Biochemist: The target is a cyanobacterial protein annotated as an addiction module antitoxin, and the binder is a nanobody, numbered sequentially along its chain.

Target: MVEIRFTEPFRKRIKKLAKRYRSIQKDIAPIIKQLQEGILIGEQITDIKATVFKVRAKNSDIPSGKSGGYRLIYQVISPTLILLLVIYAKSDQITISSTEIKRLIQETFNQ

Starting nanobody: QVQLVETGGGLVQAGGSLRLSCAASGRTISDYVMAWFRQAPGTEREFVALIFNTGLAFYADSVKGRFVISRDNDKNMAYLQMNSLKSEDTAIYYCGAARPDGLSFRRIPSNYDYWGQGTQVTVSS

Predicted starting complex, target first:
Amino acid sequence: MVEIRFTEPFRKRIKKLAKRYRSIQKDIAPIIKQLQEGILIGEQITDIKATVFKVRAKNSDIPSGKSGGYRLIYQVISPTLILLLVIYAKSDQITISSTEIKRLIQETFNQ
Amino acid sequence: QVQLVETGGGLVQAGGSLRLSCAASGRTISDYVMAWFRQAPGTEREFVALIFNTGLAFYADSVKGRFVISRDNDKNMAYLQMNSLKSEDTAIYYCGAARPDGLSFRRIPSNYDYWGQGTQVTVSS
Repeated sequence: MVEIRFTEPFRKRIKKLAKRYRSIQKDIAPIIKQLQEGILIGEQITDIKATVFKVRAKNSDIPSGKSGGYRLIYQVISPTLILLLVIYAKSDQITISSTEIKRLIQETFNQ
Repeated sequence: QVQLVETGGGLVQAGGSLRLSCAASGRTISDYVMAWFRQAPGTEREFVALIFNTGLAFYADSVKGRFVISRDNDKNMAYLQMNSLKSEDTAIYYCGAARPDGLSFRRIPSNYDYWGQGTQVTVSS
């Protein structure tokens, strides 16, 4: 079983999103479960030295057929530890830069 | 379009060491997940170790602490250092490569896009 650690930046973002999207915890739960089982879902971001993945999550609170949903970025630290770095709604933010991801990794690592 | 060739197998006494090499050609493997699997007669191909492009490595419980996977992206190579070998380690060892994208459990043979021909490792008592 892999430990899934919610970083403070991630927790702040999910709290903010939960005010607008009441089903967010239900929508991300399948992703969390797969990660706890050691299934590294999503696409690896290869232009970063850290082992980081981006995965799409359905947003049940938006109309069916619309482009969107959430983007969740996570870092694999070890075979037993994954850090959730950031979540955003595609409706709020088109993408996240590698520079921003690197900054989040550095800030989390310094804590 | 990636060709993988394993070398370094052979006969070794229990407690000994071997180093396997996996040479890739056709394209660079610098972004790929590289892995070693093994297969003894009458068994399914089983996971041994994997290494991400970043150097992060995972191991099967049966080899943890004895085997070390590594890679050299400049030489387009992956390696498996096998120490404290046991008779149970006798198998054909295969190198595999997988693109880093897509949903997968990287410890299953079907997750790998390319395979080498294998190299025999025999551990005598």

Where is the site?

Structural biologist: It spans target loops around G38 to T51 and strand residues including F53 and V76 to S78, faced by the nanobody's CDR2 and CDR3. All structures and binding effects here are computed and would need experiments to confirm them.

Biochemist: Edits are always in the nanobody. In CDR3, D101 rests against target E43. D101R would impair predicted recognition. True?

Structural biologist: Not true; it holds about steady. The arginine only grazes target G42 and E43, apparently gaining little from its positive charge. The starting design remains the incumbent.

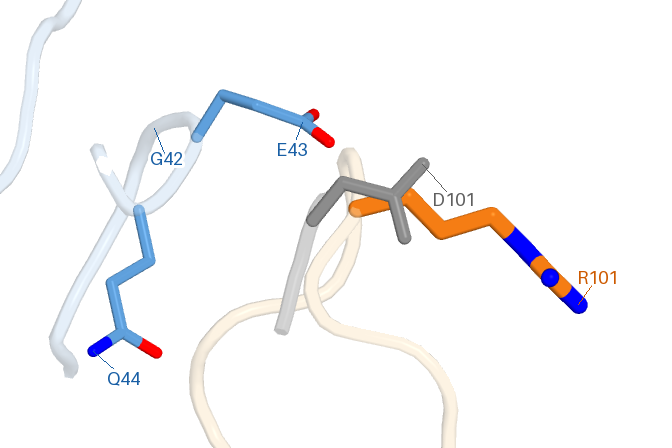
D101R near target G42, E43 and Q44, with the old side chain gray, the new one orange and target residues blue. Dashes in these pictures mark polar contacts in a single prediction; a bond that most other predictions lack is treated as absent in the text.

Biochemist: F105, also in CDR3, brushes target G38. Is predicted binding better after F105L?

Structural biologist: Far better, and this becomes the incumbent. Leucine packs against target G38 and L40, and backbone hydrogen bonds form from it to G38 and from nanobody G102 and L103 to L40. The smaller side chain probably lets the backbones meet.

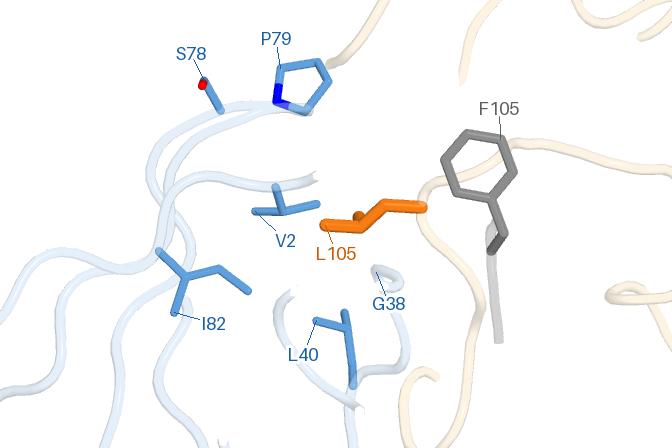
F105L by target G38 and L40, with the old binder overlaid on the new pose.

Biochemist: L56 in CDR2 contacts target T51, V76 and I77; in CDR3, S104 skims G38 and R107 meets P79. Is a looser hold expected after L56Y/S104T/R107K?

Structural biologist: Yes, much looser, with no reliable placement on the target. Tyrosine might crowd its site, but no single edit can be blamed.

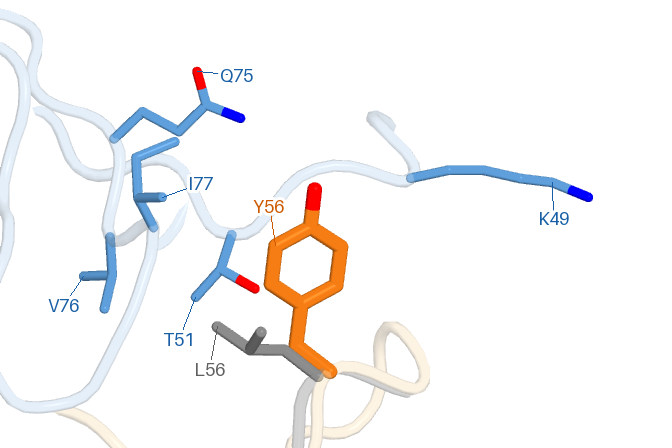
L56Y near target T51, V76 and I77.

Biochemist: L105 lies against target G38 and L40. L105Q would impair modelled recognition. True?

Structural biologist: True, severely. The nanobody shifts, glutamine only brushes target I39, and the backbone bonds from 105 to G38 and 102 to L40 disappear. A polar amide seems a poor match for this nonpolar patch.

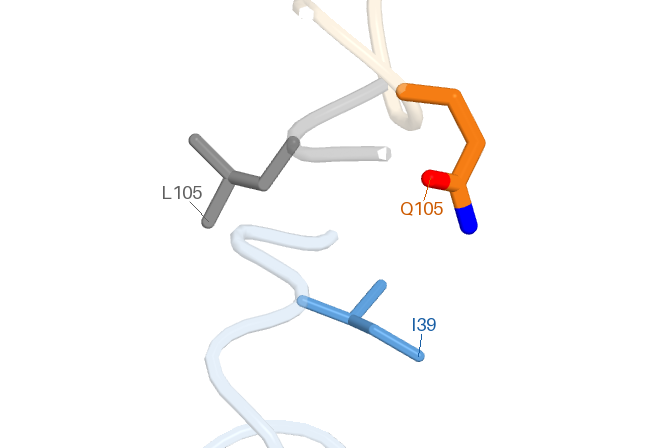
L105Q near target I39, with the old binder overlaid on the new pose.

Biochemist: F52 in CDR2 touches target L40 and T51, L56 touches T51, V76 and I77, and G102 bonds to L40. Is predicted binding better after F52W/L56G/G102M?

Structural biologist: No, far worse, and no dependable complex emerges. Added bulk at 52 or 102, or lost packing at 56, could each contribute.

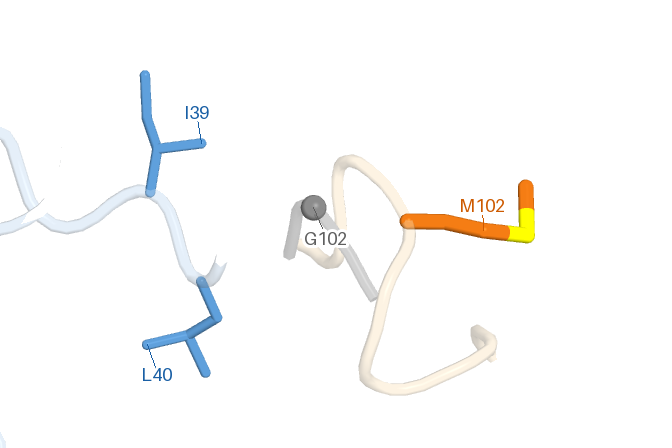
G102M near target I39 and L40, with the variant overlaid on the earlier pose.

Biochemist: F58 in CDR2 covers target S78 and P79. Is the target expected to be held less tightly after F58D?

Structural biologist: Yes, less tightly. Aspartate keeps only P79, probably because a short, charged group cannot replace the ring's broad surface.

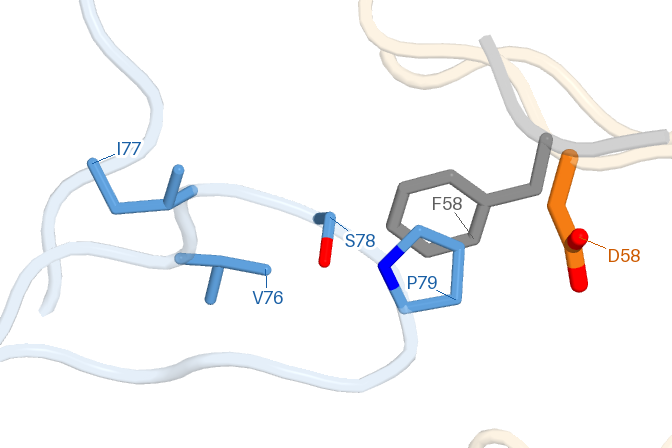
F58D beside target S78 and P79.

Biochemist: P100 in CDR3 sits against target Q44 and F53. P100R would impair predicted recognition. True?

Structural biologist: True, greatly. Arginine touches Q44 and T46 but leaves F53, and nanobody G102 loses its bond to target L40. Proline's rigid ring may hold the loop in shape.

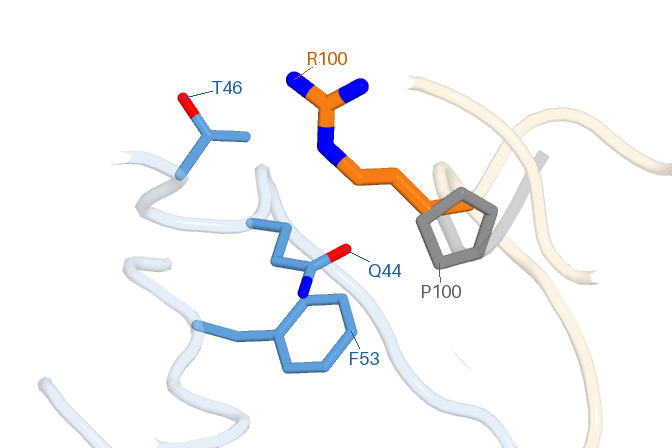
P100R with target Q44, T46 and F53.

Biochemist: Back to L105, on target G38 and L40. Is computed binding better after L105N?

Structural biologist: No, far worse. The nanobody again shifts, and asparagine merely grazes target I39. It is close to leucine in size, so polarity is the likelier problem.

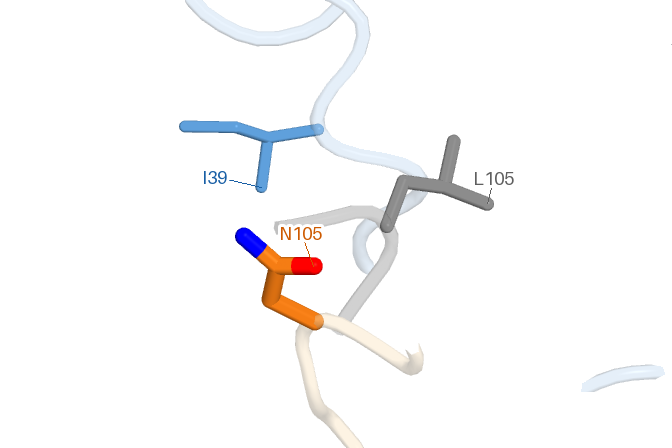
L105N near target I39, with the old binder overlaid on the new pose.

Biochemist: F58Y adds a hydroxyl to the ring over target S78 and P79. Is a weaker grip predicted?

Structural biologist: Yes, much weaker. Tyrosine keeps both contacts and adds a hydrogen bond to the S78 backbone, so the contacts don't explain the loss.

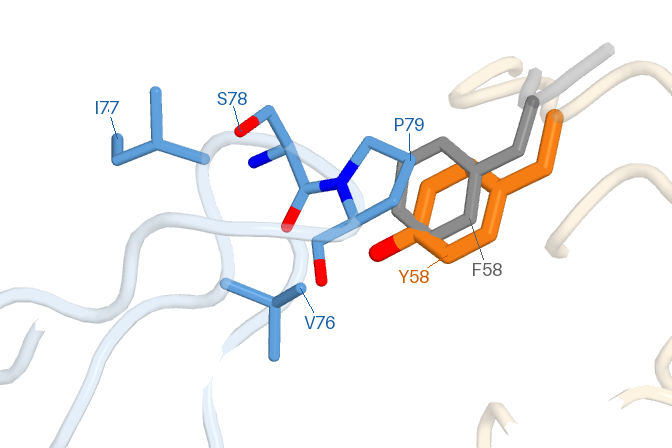
F58Y beside target S78 and P79.

Biochemist: L56N replaces the leucine on target T51, V76 and I77. That would impair modelled recognition. True?

Structural biologist: True, badly. Asparagine touches A50 and hydrogen bonds to T51 but abandons V76 and I77. The polar bonds apparently cannot repay the lost hydrophobic packing.

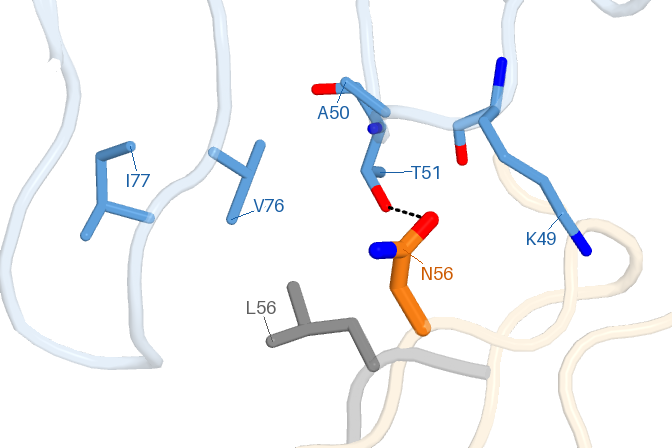
L56N among target A50, T51, V76 and I77.

Biochemist: T54 in CDR2 nestles against target K49, A50 and T51, hydrogen bonding to T51. Is predicted binding better after T54Y?

Structural biologist: No, far worse; the model finds no convincing arrangement. A large ring probably cannot fit where threonine does.

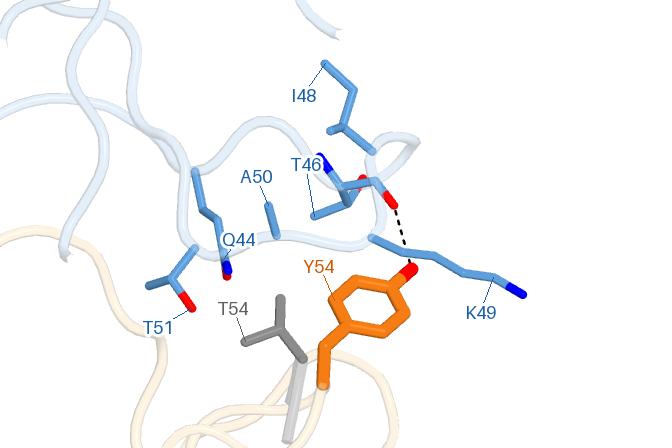
T54Y near target K49, A50 and T51.

Biochemist: And is a looser hold expected with T54H at that same target loop?

Structural biologist: Yes, though the drop is smaller. Histidine keeps K49 and bonds to the backbones of target T46 and I48, but loses A50 and T51. Again a small side chain seems to fit best.

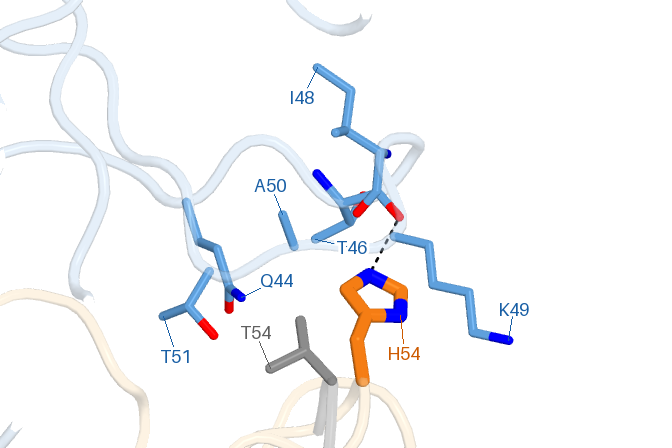
T54H with target T46, I48, K49 and T51.

Biochemist: D101 now skims target L40, G42, E43 and F53, while L103 and L105 bond to L40 and G38. D101R/L103I/L105F would impair predicted recognition. True?

Structural biologist: True, sharply. Arginine forms a salt bridge with target E43 and phenylalanine touches V2, G38 and P79, but the backbone bonds at 103 and 105 vanish. Restoring phenylalanine is a suspect, though isoleucine may contribute.

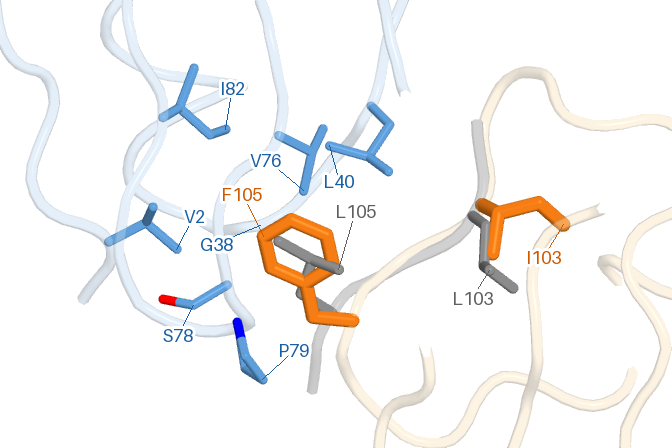
L105F and L103I near target V2, G38, L40 and P79.

Biochemist: L103 meets target L40 through its backbone. Is modelled binding better after L103V alone?

Structural biologist: No, it's worse. Valine makes no lasting contact, and nanobody G102 also loses its bond to L40. Branching next to the backbone, which isoleucine shares, may disturb this loop.

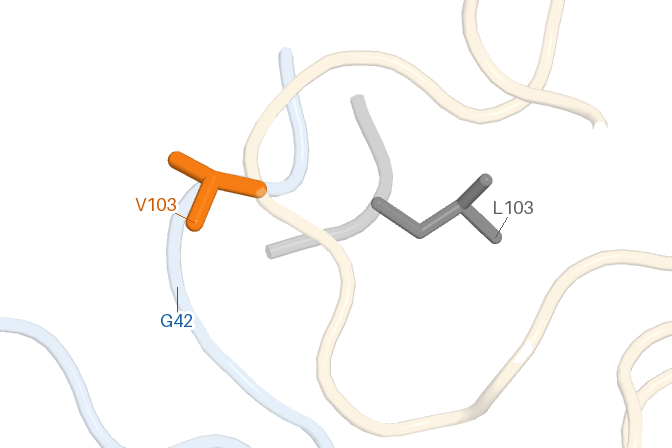
L103V near target G42, with the old binder overlaid on the new pose.

Biochemist: S104 only brushes target G38. Is the target expected to be bound less tightly after S104N?

Structural biologist: No, about equally tightly, so the incumbent stays. Asparagine lightly touches target E37, G38 and I39, suggesting a peripheral position.

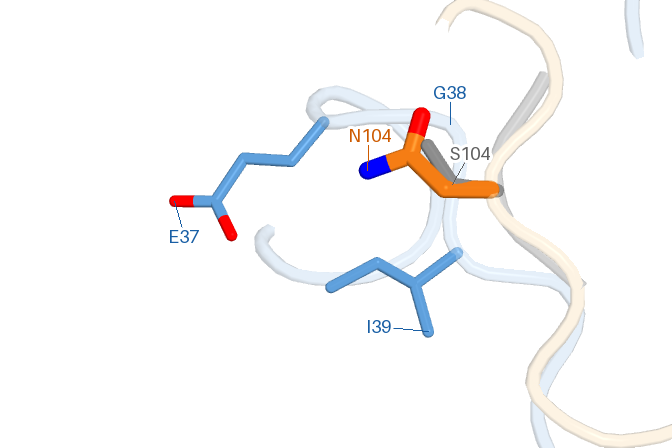
S104N near target E37, G38 and I39.

Biochemist: L56M puts another hydrophobic residue against target T51, V76 and I77. It would impair computed recognition. True?

Structural biologist: True, it suffers. Methionine touches the same residues, so contacts alone give no reason; perhaps its flexible chain fits less snugly.

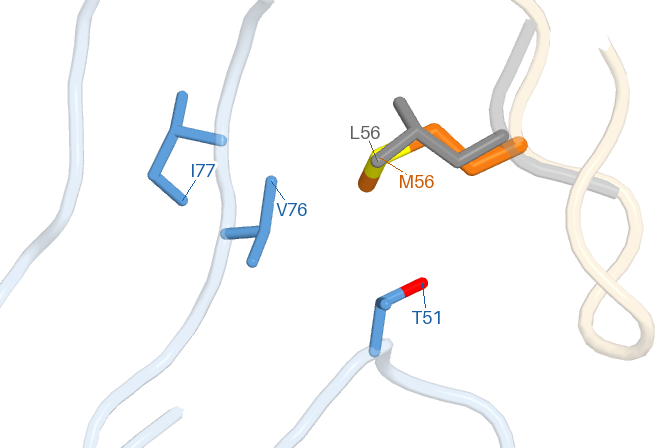
L56M against target T51, V76 and I77.

Biochemist: F52 contacts target L40 and T51, D101 skims the area around E43, and R106 in CDR3 bonds to the E37 backbone. Is predicted binding better after F52Y/D101S/R106K?

Structural biologist: No, far worse. Tyrosine keeps the packing, serine grazes E43, and lysine loses the bond. That loss or the added hydroxyl might matter, but the effects cannot be separated.

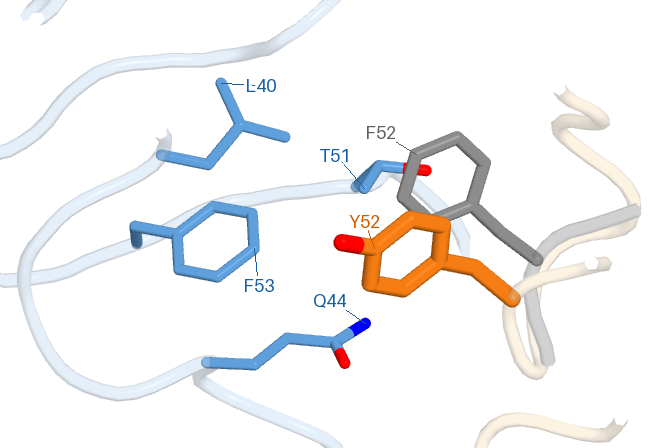
F52Y with target L40, Q44, T51 and F53.

Biochemist: Y112 in CDR3 has no persistent contact with the target. Is a looser hold predicted after Y112F?

Structural biologist: No, a tighter one, and this variant becomes the incumbent. Phenylalanine makes no lasting contact either, so any effect is presumably indirect, perhaps through loop shape.

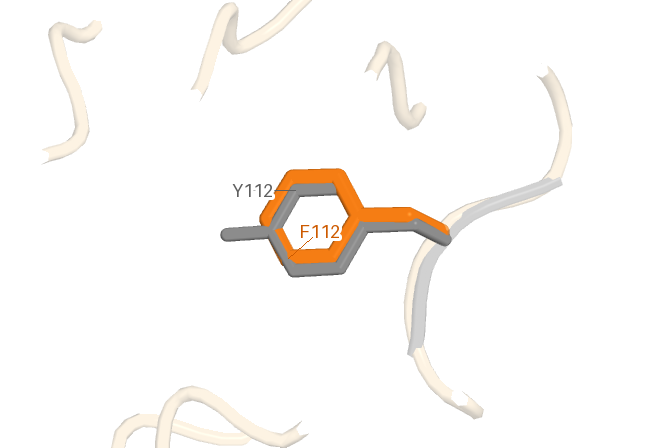
Y112F, with no target residue close enough to draw.

Biochemist: In this incumbent, F58 covers target S78 and P79, D101 touches E43 and bonds to the Q44 backbone, and R107 meets P79. F58W/D101R/R107P would impair predicted recognition. True?

Structural biologist: Not true; it improves, and these edits are kept. Tryptophan extends its packing to target V76, arginine forms a salt bridge with E43, and proline has no stable contact. Nanobody L105 also reaches target V2. Broader packing and charge pairing may help, but no edit can claim the gain, and D101R alone made little difference earlier.

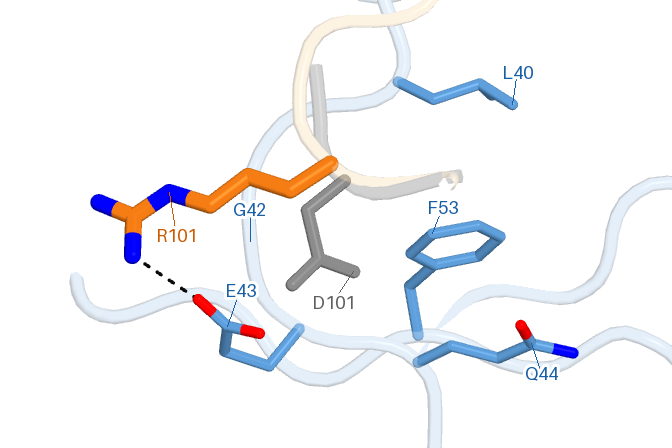
D101R with target G42, E43 and Q44.

Biochemist: Which design is best overall?

Structural biologist: That last variant, carrying F58W/D101R/F105L/R107P/Y112F. It has a confidently modelled interface and is predicted to bind far better than the start.

Final nanobody: QVQLVETGGGLVQAGGSLRLSCAASGRTISDYVMAWFRQAPGTEREFVALIFNTGLAWYADSVKGRFVISRDNDKNMAYLQMNSLKSEDTAIYYCGAARPRGLSLRPIPSNFDYWGQGTQVTVSS

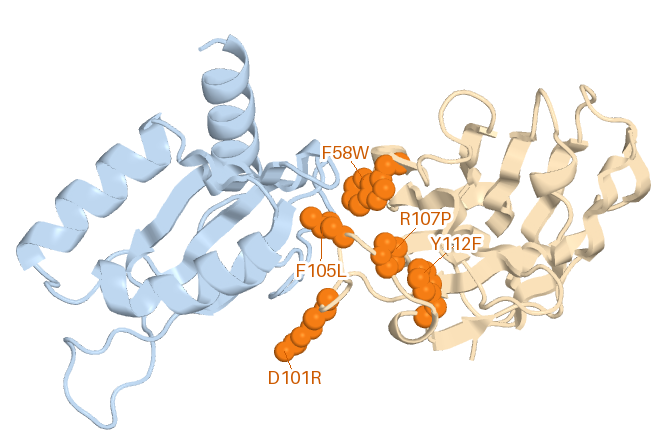
The final complex, target pale blue and nanobody pale orange, with side chains that differ from the start as orange spheres.

Biochemist: So what does this target want from a binder?

Structural biologist: The predictions favor a CDR3 whose backbone pairs with target G38 and L40, with leucine at nanobody 105, supported by P100, G102 and L103. In CDR2 they favor F52 on target L40 and T51, N53 bonding to Q44, a small threonine at 54, leucine at 56 against V76 and I77, and phenylalanine or, in combination, tryptophan at 58 over P79. Arginine at 101 can pair with target E43, and phenylalanine is preferred to tyrosine at 112.

They disfavor amides or phenylalanine at 105, arginine at 100, valine at 103, rings at 54, asparagine or methionine at 56, and aspartate or tyrosine at 58. New hydrogen bonds from CDR2 do not appear to make up for a poorer fit.